# Side-chain substitutions in a nanobody against a cupin protein

The target was an (S)-ureidoglycine aminohydrolase cupin domain-containing protein from Microbacteriaceae: MTQHVAVTDVFERIADAGPLQAPLGTSTTGPTQTWLEEFTSDSEKGVHTGFWRCDPGVSEWDFAEIGEVIHVLRGRMTVTEQGGEPVALGPGDVASFPIGWKGTWEITETLEKFYVML

The starting nanobody, numbered sequentially like the target, was: QVQLQESGGGLVAAGGSLRLSCAASGNTSNIFAMGWYRQAPGKERELVASIFYFGSKHYADSVKGRFTISRDNAKNTVYLAMASLKPEDTAVYYCAASESQLALFKPSDPAVYDYWGQGTQVTVSS

Computed backbone of the complex, before any changes:
């Protein structure tokens, strides 16, 4: 059966997921509120997708063993890989954080994204 | 180091229910996942259920619809609610915790789990 959801419905109901926590992303500017709704999550098939909201803040991310692809739906952020140049992301943009990506996410406007972890 | 303490095991009649608890203590800030394994006499240790730190859950096929894993982050405690118990659920149940991100994709691979409890016996009588 086709699994489907309207994005506006998701973000109207999205559940409080508490502050951004280690170990994947670690806030450096104090507690930063997050919200999460999983969409397709199947460990046997290696597919984990969902929707995430996060308030402004700076955090360190370490994709040591898994990666993430995001589609920014709302908000603004700048991501900077260690040793690399900053990349600004806004609504409509897609970004990939492959295995081995380590760096900084700076969210400047409350961010809403669709993600795929792989 | 992380220490895991199971509780809640015991003897129960078939069709009954039990709730297992696993309290984690020590430096838990790097734990990506916690879960329950079980080992019946003469069998390999097998995954029962796992929960990744942001809430993603995985269940063995044999327990889907009967068992529910949950987590209380404030207490660093993971629970396994077991319902409709069958004699084949009889086993030692072990709590496990992982510092590996791969626990999201390989929850059934015991090698991704770094910490193990001592186990609690669950016995389901006919």

The site on the target spanned strands bearing Leu36, Glu38, His48 and Met117, a helical stretch at Ser43, and loops around Pro23 and Glu65. All structures and binding outcomes here came from calculation, and none was measured. Each mutant was compared with the parent sequence, meaning the best design up to that point.

## L104I

We began in CDR3, where Leu104 packed against the target's His48 and Met117 and made backbone hydrogen bonds to Ser43 and His48. With isoleucine there, predicted affinity fell sharply, and no reliable complex emerged. The two residues are isomers, so shape probably mattered more than hydrophobicity.

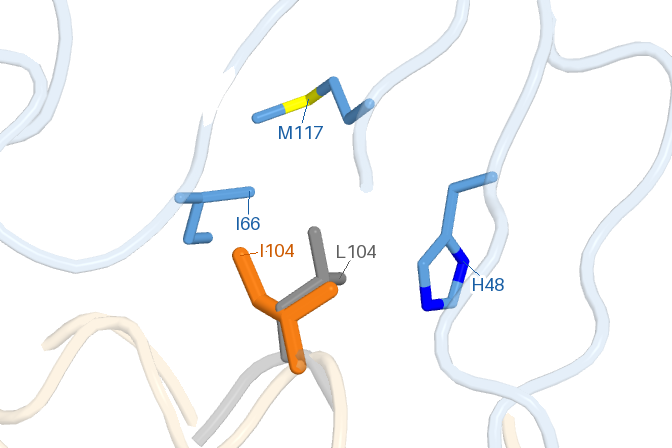
L104I beside target His48, Ile66 and Met117, with the old side chain gray, the new one orange and target residues blue. In every panel, a dashed line is a polar contact in that particular model; some don't hold up in repeat predictions, and the text doesn't count them.

## S100M and L104F

Next, Leu104 became phenylalanine, while methionine replaced Ser100, a hydrogen-bond partner of the target's Glu65. The calculation strongly disfavored the pair and could not place the nanobody with confidence. A missing hydroxyl or a bulky ring could have been responsible.

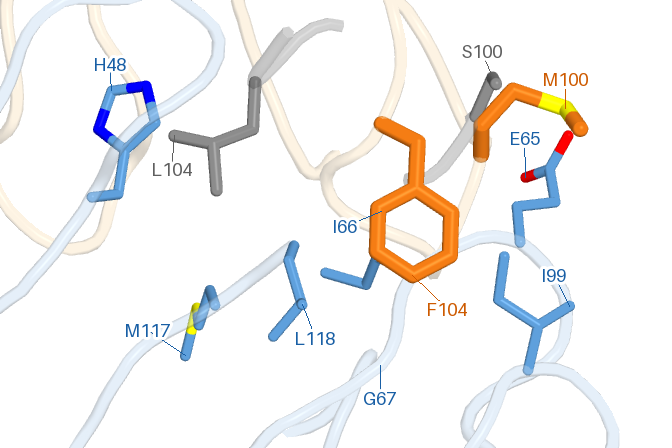
S100M and L104F laid onto the parent's pose, near target His48, Glu65, Ile66 and Met117.

## F54I, F105W, P107L and S108T

On the target, Phe54 touched Leu36 and Met117, while Phe105 lay against Gly46, His48, Ile66, Met117 and Leu118. Pro107 met Ser43, and Ser108 grazed Glu44. Changing all four gave a large predicted loss and an uncertain binding mode. Tryptophan may have crowded Phe105's niche, but no substitution could be singled out.

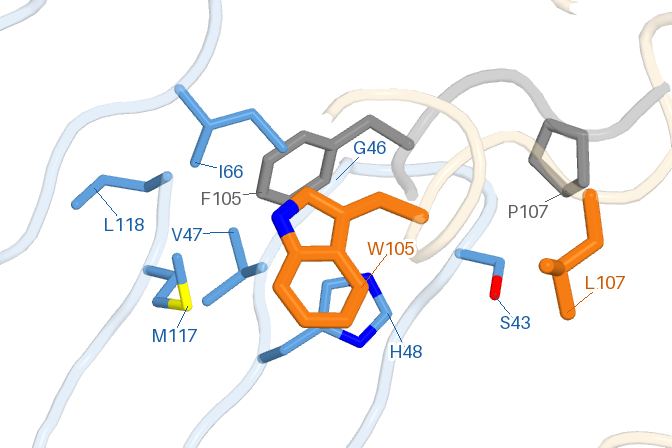
F105W and P107L near target Ser43, Gly46, His48 and Leu118.

## Y53S and L104F

Tyr53, in CDR2, rested on the target's Pro23 and Leu24. Shortening it to serine, together with L104F, made a much poorer predicted binder with no dependable pose. Serine offers little surface to a nonpolar loop, although the ring at 104 could equally have been the cause.

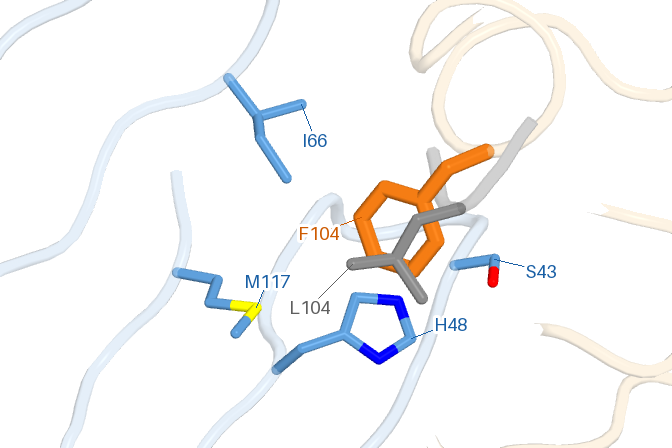
L104F laid onto the parent's pose, near target Ser43, His48, Ile66 and Met117.

## I31F and F105W

This mutant enlarged both Ile31, which just brushed the target's Pro23, and the well-surrounded Phe105. It was predicted to impair binding severely, and its placement was unresolved. Tryptophan at 105 had now featured in two such losses, suggesting limited room, though it was never tested alone.

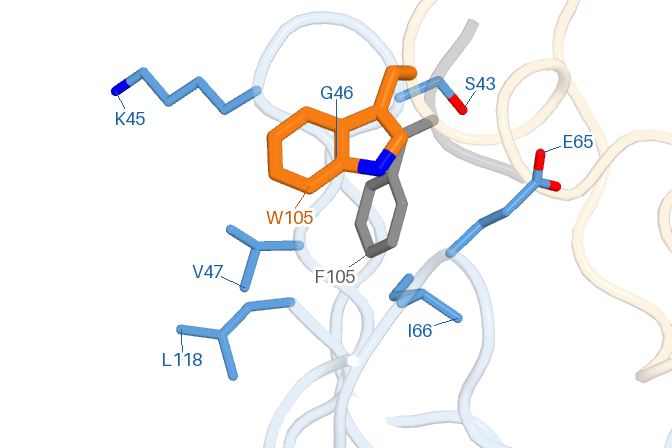
F105W near target Gly46, Val47, Ile66 and Leu118.

## S29L

Ser29, in CDR1, only skimmed the target's Ala22 and Pro23. Leucine in its place was disfavored by the calculation and made no closer contact. Farther away, Phe105 gained the target's Val47, but Leu104's hydrogen bond and Phe105's packing with His48 disappeared, as did Pro107's contact with Ser43. The cost may therefore have come indirectly, through CDR3.

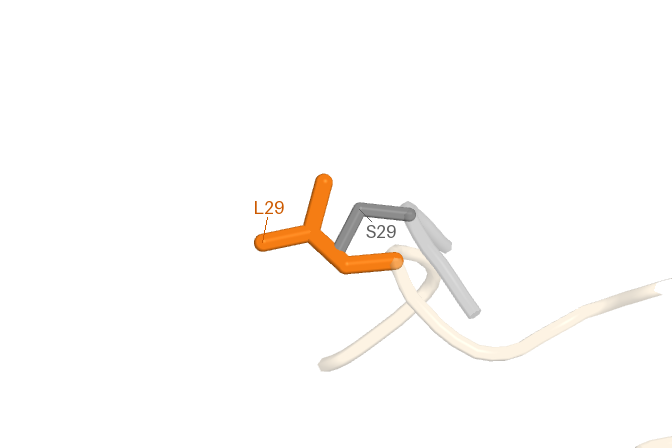
S29L, with no target residue close enough to draw.

## Y53W, F54P, S56I and H58D

These four substitutions all fell in CDR2. Tyr53 and Phe54 provided nonpolar packing, Ser56 hydrogen-bonded to the target's Glu38 and Ser41, and His58 to its Glu44. Predicted affinity rose, and this mutant became the parent sequence.

Trp53 covered the target's Leu20, Pro23, Leu24, Gly25 and Trp61 and hydrogen-bonded to the Gln21 backbone. Pro54 kept the contact with Leu36, Ile56 packed against Glu38 and His48, and Asp58 hydrogen-bonded to Ser43. The binder's Phe52 and Leu104 also reached target Ile66, and the Lys57 backbone bonded to target Glu38. A broader ring and a stiffer loop plausibly helped, but the credit belonged to the set.

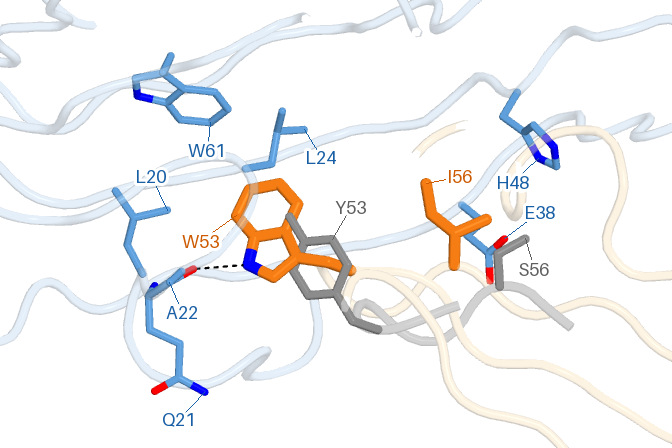
Y53W and S56I near target Leu20, Gln21, Leu24, Glu38, His48 and Trp61.

## F32W and A33L

In CDR1, Phe32 lay against the target's Pro23 and Leu24, whereas Ala33 had no lasting contact. The double mutant was a better predicted binder and was carried forward. Trp32 kept the same partners, and Leu33 stayed off the target. Trp53 gave up target Leu20, Trp61 and its hydrogen bond while packing on Gln21, and Pro54 gained target Leu24. The larger side chains may have reseated CDR2, though their contributions were not separated.

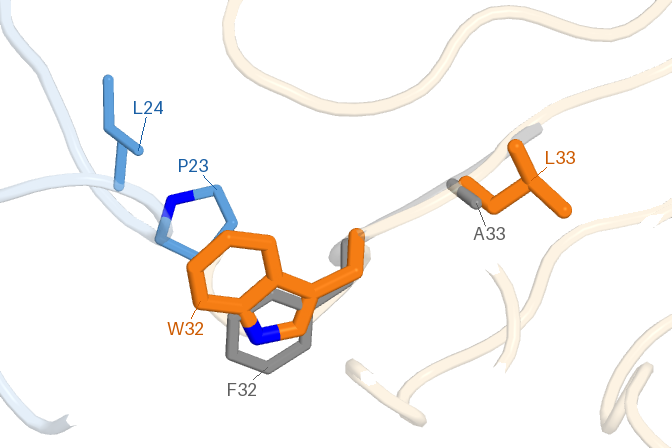
F32W and A33L with target Pro23 and Leu24.

## W53I, I56L, S100N and L104P

Trp53 now touched the target's Gln21, Pro23 and Leu24, and Ile56 its Glu38 and Met117. Both were replaced, along with the hydrogen-bonding Ser100 and Leu104. Predicted affinity dropped steeply, leaving no credible pose. Proline lacks a backbone NH and could have disrupted the bonding at 104, but losing the tryptophan was another possible cause.

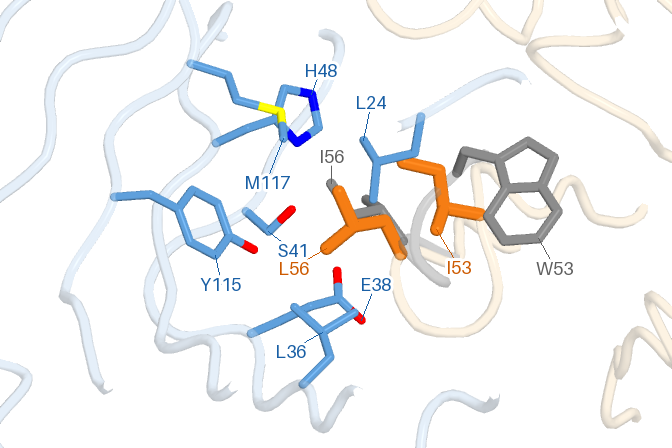
W53I and I56L laid onto the parent's pose, near target Leu24, Leu36, Glu38 and Met117.

## P54I and G55A

Pro54 sat against the target's Leu24 and Leu36, and Gly55 lightly touched Leu36 and Glu38. Replacing both brought a large predicted loss. In the shifted complex, Ile54 met target Ala17, while Ala55 and Trp53 packed on Leu36. Trp53 left Gln21 and Pro23, and Ser100 lost its bond to target Glu65. Proline and glycine have unusual backbone preferences, so they may together have set the shape of this turn.

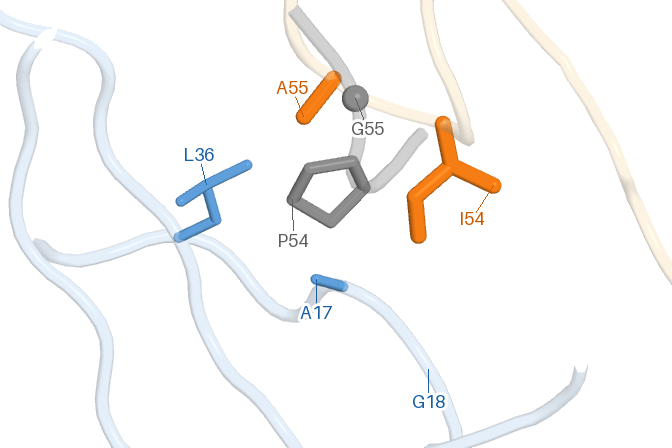
P54I and G55A near target Ala17, Gly18 and Leu36, with the old binder laid onto the new pose.

## L104F

Here phenylalanine alone replaced Leu104, which still lay against the target's His48 and Met117. The calculation strongly disfavored it and found no convincing arrangement. The ring was thus enough by itself for a predicted loss, probably through crowding, and may have contributed to both earlier losses involving L104F.

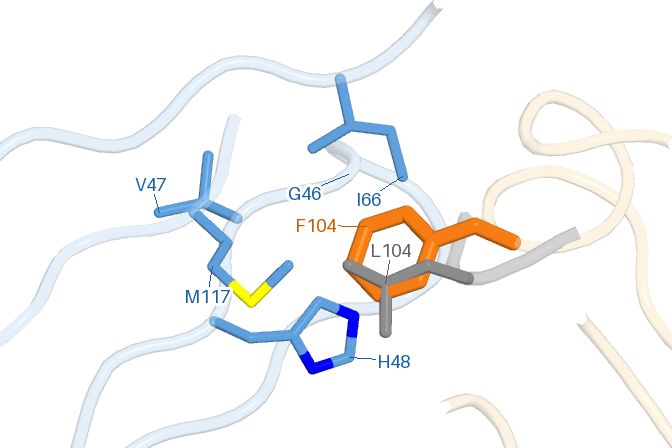
L104F near target Gly46, Val47, His48, Ile66 and Met117.

## M34T

Met34, in CDR1, made no sustained contact with the target. Threonine there was predicted to improve binding, and the mutant became the parent sequence. Thr34 also stayed off the target, but Leu102 gained a backbone hydrogen bond to target Glu65, and Phe105 picked up target Met117 as Ile56 let it go. Residue 34 usually points into a nanobody's core, so it may have adjusted the loops from beneath.

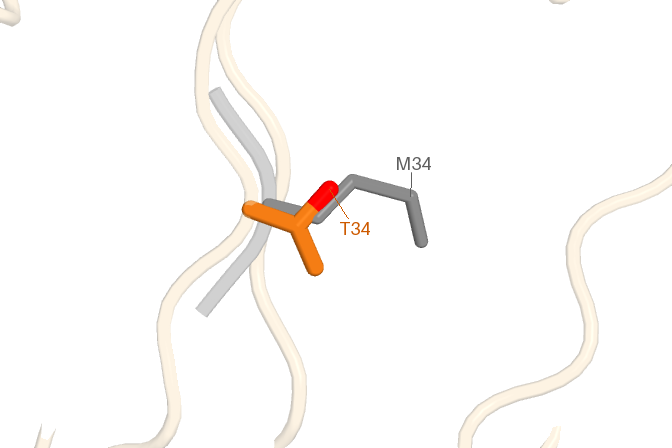
M34T, with no target residue close enough to draw.

## S100N and L104S

Asparagine replaced Ser100 beside the target's Glu65, and serine replaced Leu104 beside its His48 and Met117. The result was a far poorer predicted binder without a trustworthy pose. Serine may have left a nonpolar space unfilled, or asparagine may have mispositioned the hydrogen bond.

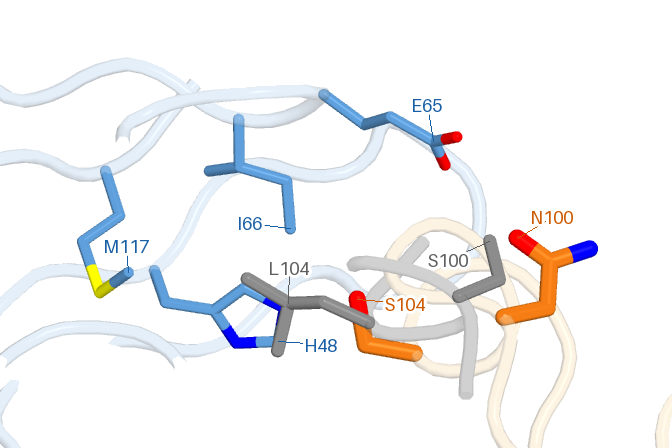
S100N and L104S near target His48, Glu65, Ile66 and Met117.

## W32F, W53F, P54F and I56G

Trp32, Trp53 and Pro54 together covered the target's Gln21, Pro23, Leu24 and Leu36, while Ile56 leaned on its Glu38. With three phenylalanines and a glycine instead, predicted affinity fell heavily and the docking became uncertain. Phe32 and Phe54 had been accommodated in the starting design, so the new combination, with less surface at 53 and 56, was a likelier cause than either reversion.

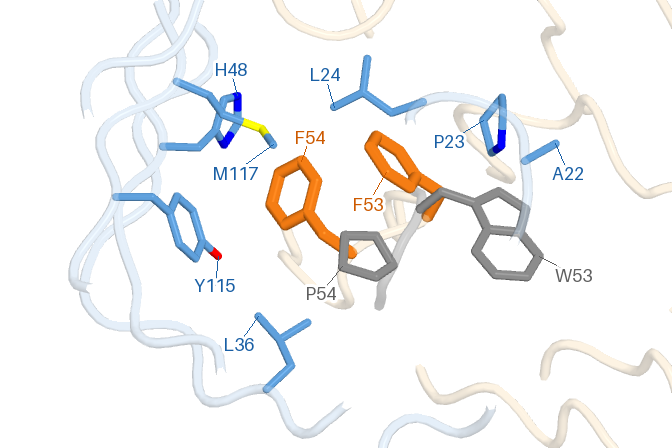
W53F and P54F near target Pro23, Leu24, Leu36 and Met117.

## S29P, N30D, G55N and S100M

Ser29 and Asn30 grazed the target's Pro23 loop, Gly55 skimmed its Leu36 and Glu38, and Ser100 bonded to its Glu65. This combination was predicted to impair binding greatly. Pro29 and Asn55 made only glancing contacts, Asp30 had no steady one, and Met100 merely brushed Glu65. The lost hydrogen bond was a plausible cause, as was removing glycine from the turn.

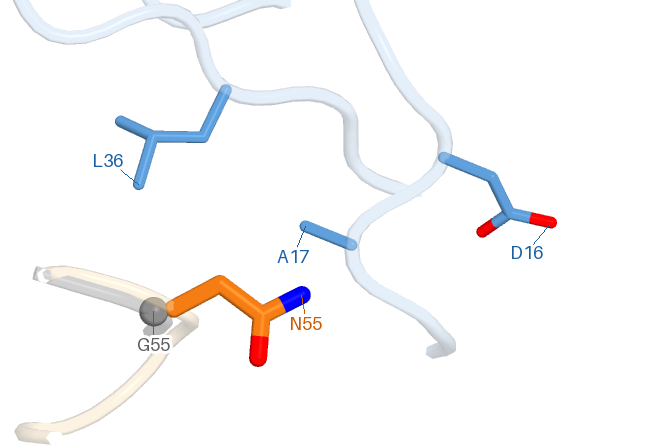
G55N near target Asp16, Ala17 and Leu36.

## L104V

Valine replaced Leu104, which still packed on the target's His48 and Met117. Predicted affinity was essentially unchanged, and the parent sequence was retained. Val104 kept both backbone hydrogen bonds and the His48 packing but lost Met117, which the binder's Phe52 and Ile56 now touched, perhaps compensating. Valine branches at the same carbon as isoleucine, so branching alone could not explain L104I. That mutant had a different parent, and the contacts left the contrast unexplained.

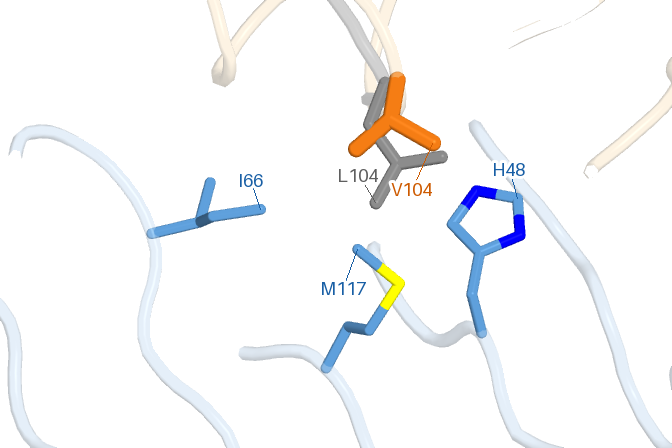
L104V near target His48, Ile66 and Met117.

## What this target wants from a binder

The best design carried F32W, A33L, M34T, Y53W, F54P, S56I and H58D. It was a far better predicted binder than the start, with a confidently modelled interface.

Its sequence was: QVQLQESGGGLVAAGGSLRLSCAASGNTSNIWLTGWYRQAPGKERELVASIFWPGIKDYADSVKGRFTISRDNAKNTVYLAMASLKPEDTAVYYCAASESQLALFKPSDPAVYDYWGQGTQVTVSS

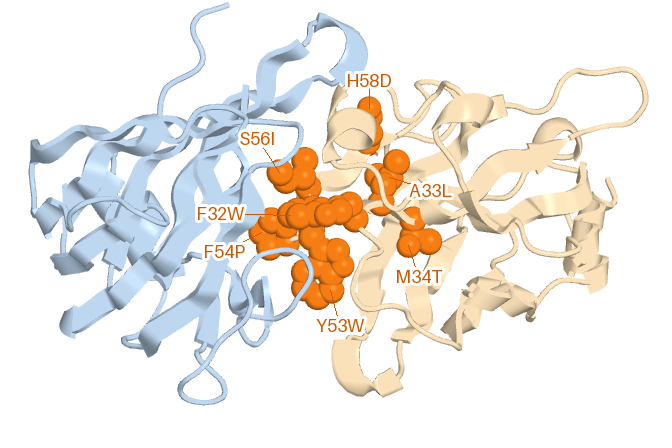
The final complex, with the target pale blue, the binder pale orange and side chains that differ from the start as orange spheres.

The predictions favored keeping CDR3 as it began. Ser100 offered a small hydroxyl to the target's Glu65, and Gln101, never varied, hydrogen-bonded to the target backbone at Asp62, Ala64, Glu65 and Ile66. Position 104 suited leucine, or valine in the final background, with its backbone bonded to target Ser43 and His48. Phe105 supplied a ring between target His48, Ile66, Met117 and Leu118.

The predicted gains came from CDR1 and CDR2. The favored combination put tryptophans at 32 and 53 against the target's Pro23 loop, a Pro54–Gly55 turn by its Leu36, isoleucine at 56 against its Glu38, and aspartate at 58 to bond with its Ser43. Behind the interface, threonine at 34 was favored on its own.

The calculation argued most directly against phenylalanine or isoleucine at 104 and leucine at 29. Tryptophan at 105, smaller residues at 53, and replacements for Ser100 or Gly55 also accompanied large predicted losses, though always alongside other substitutions.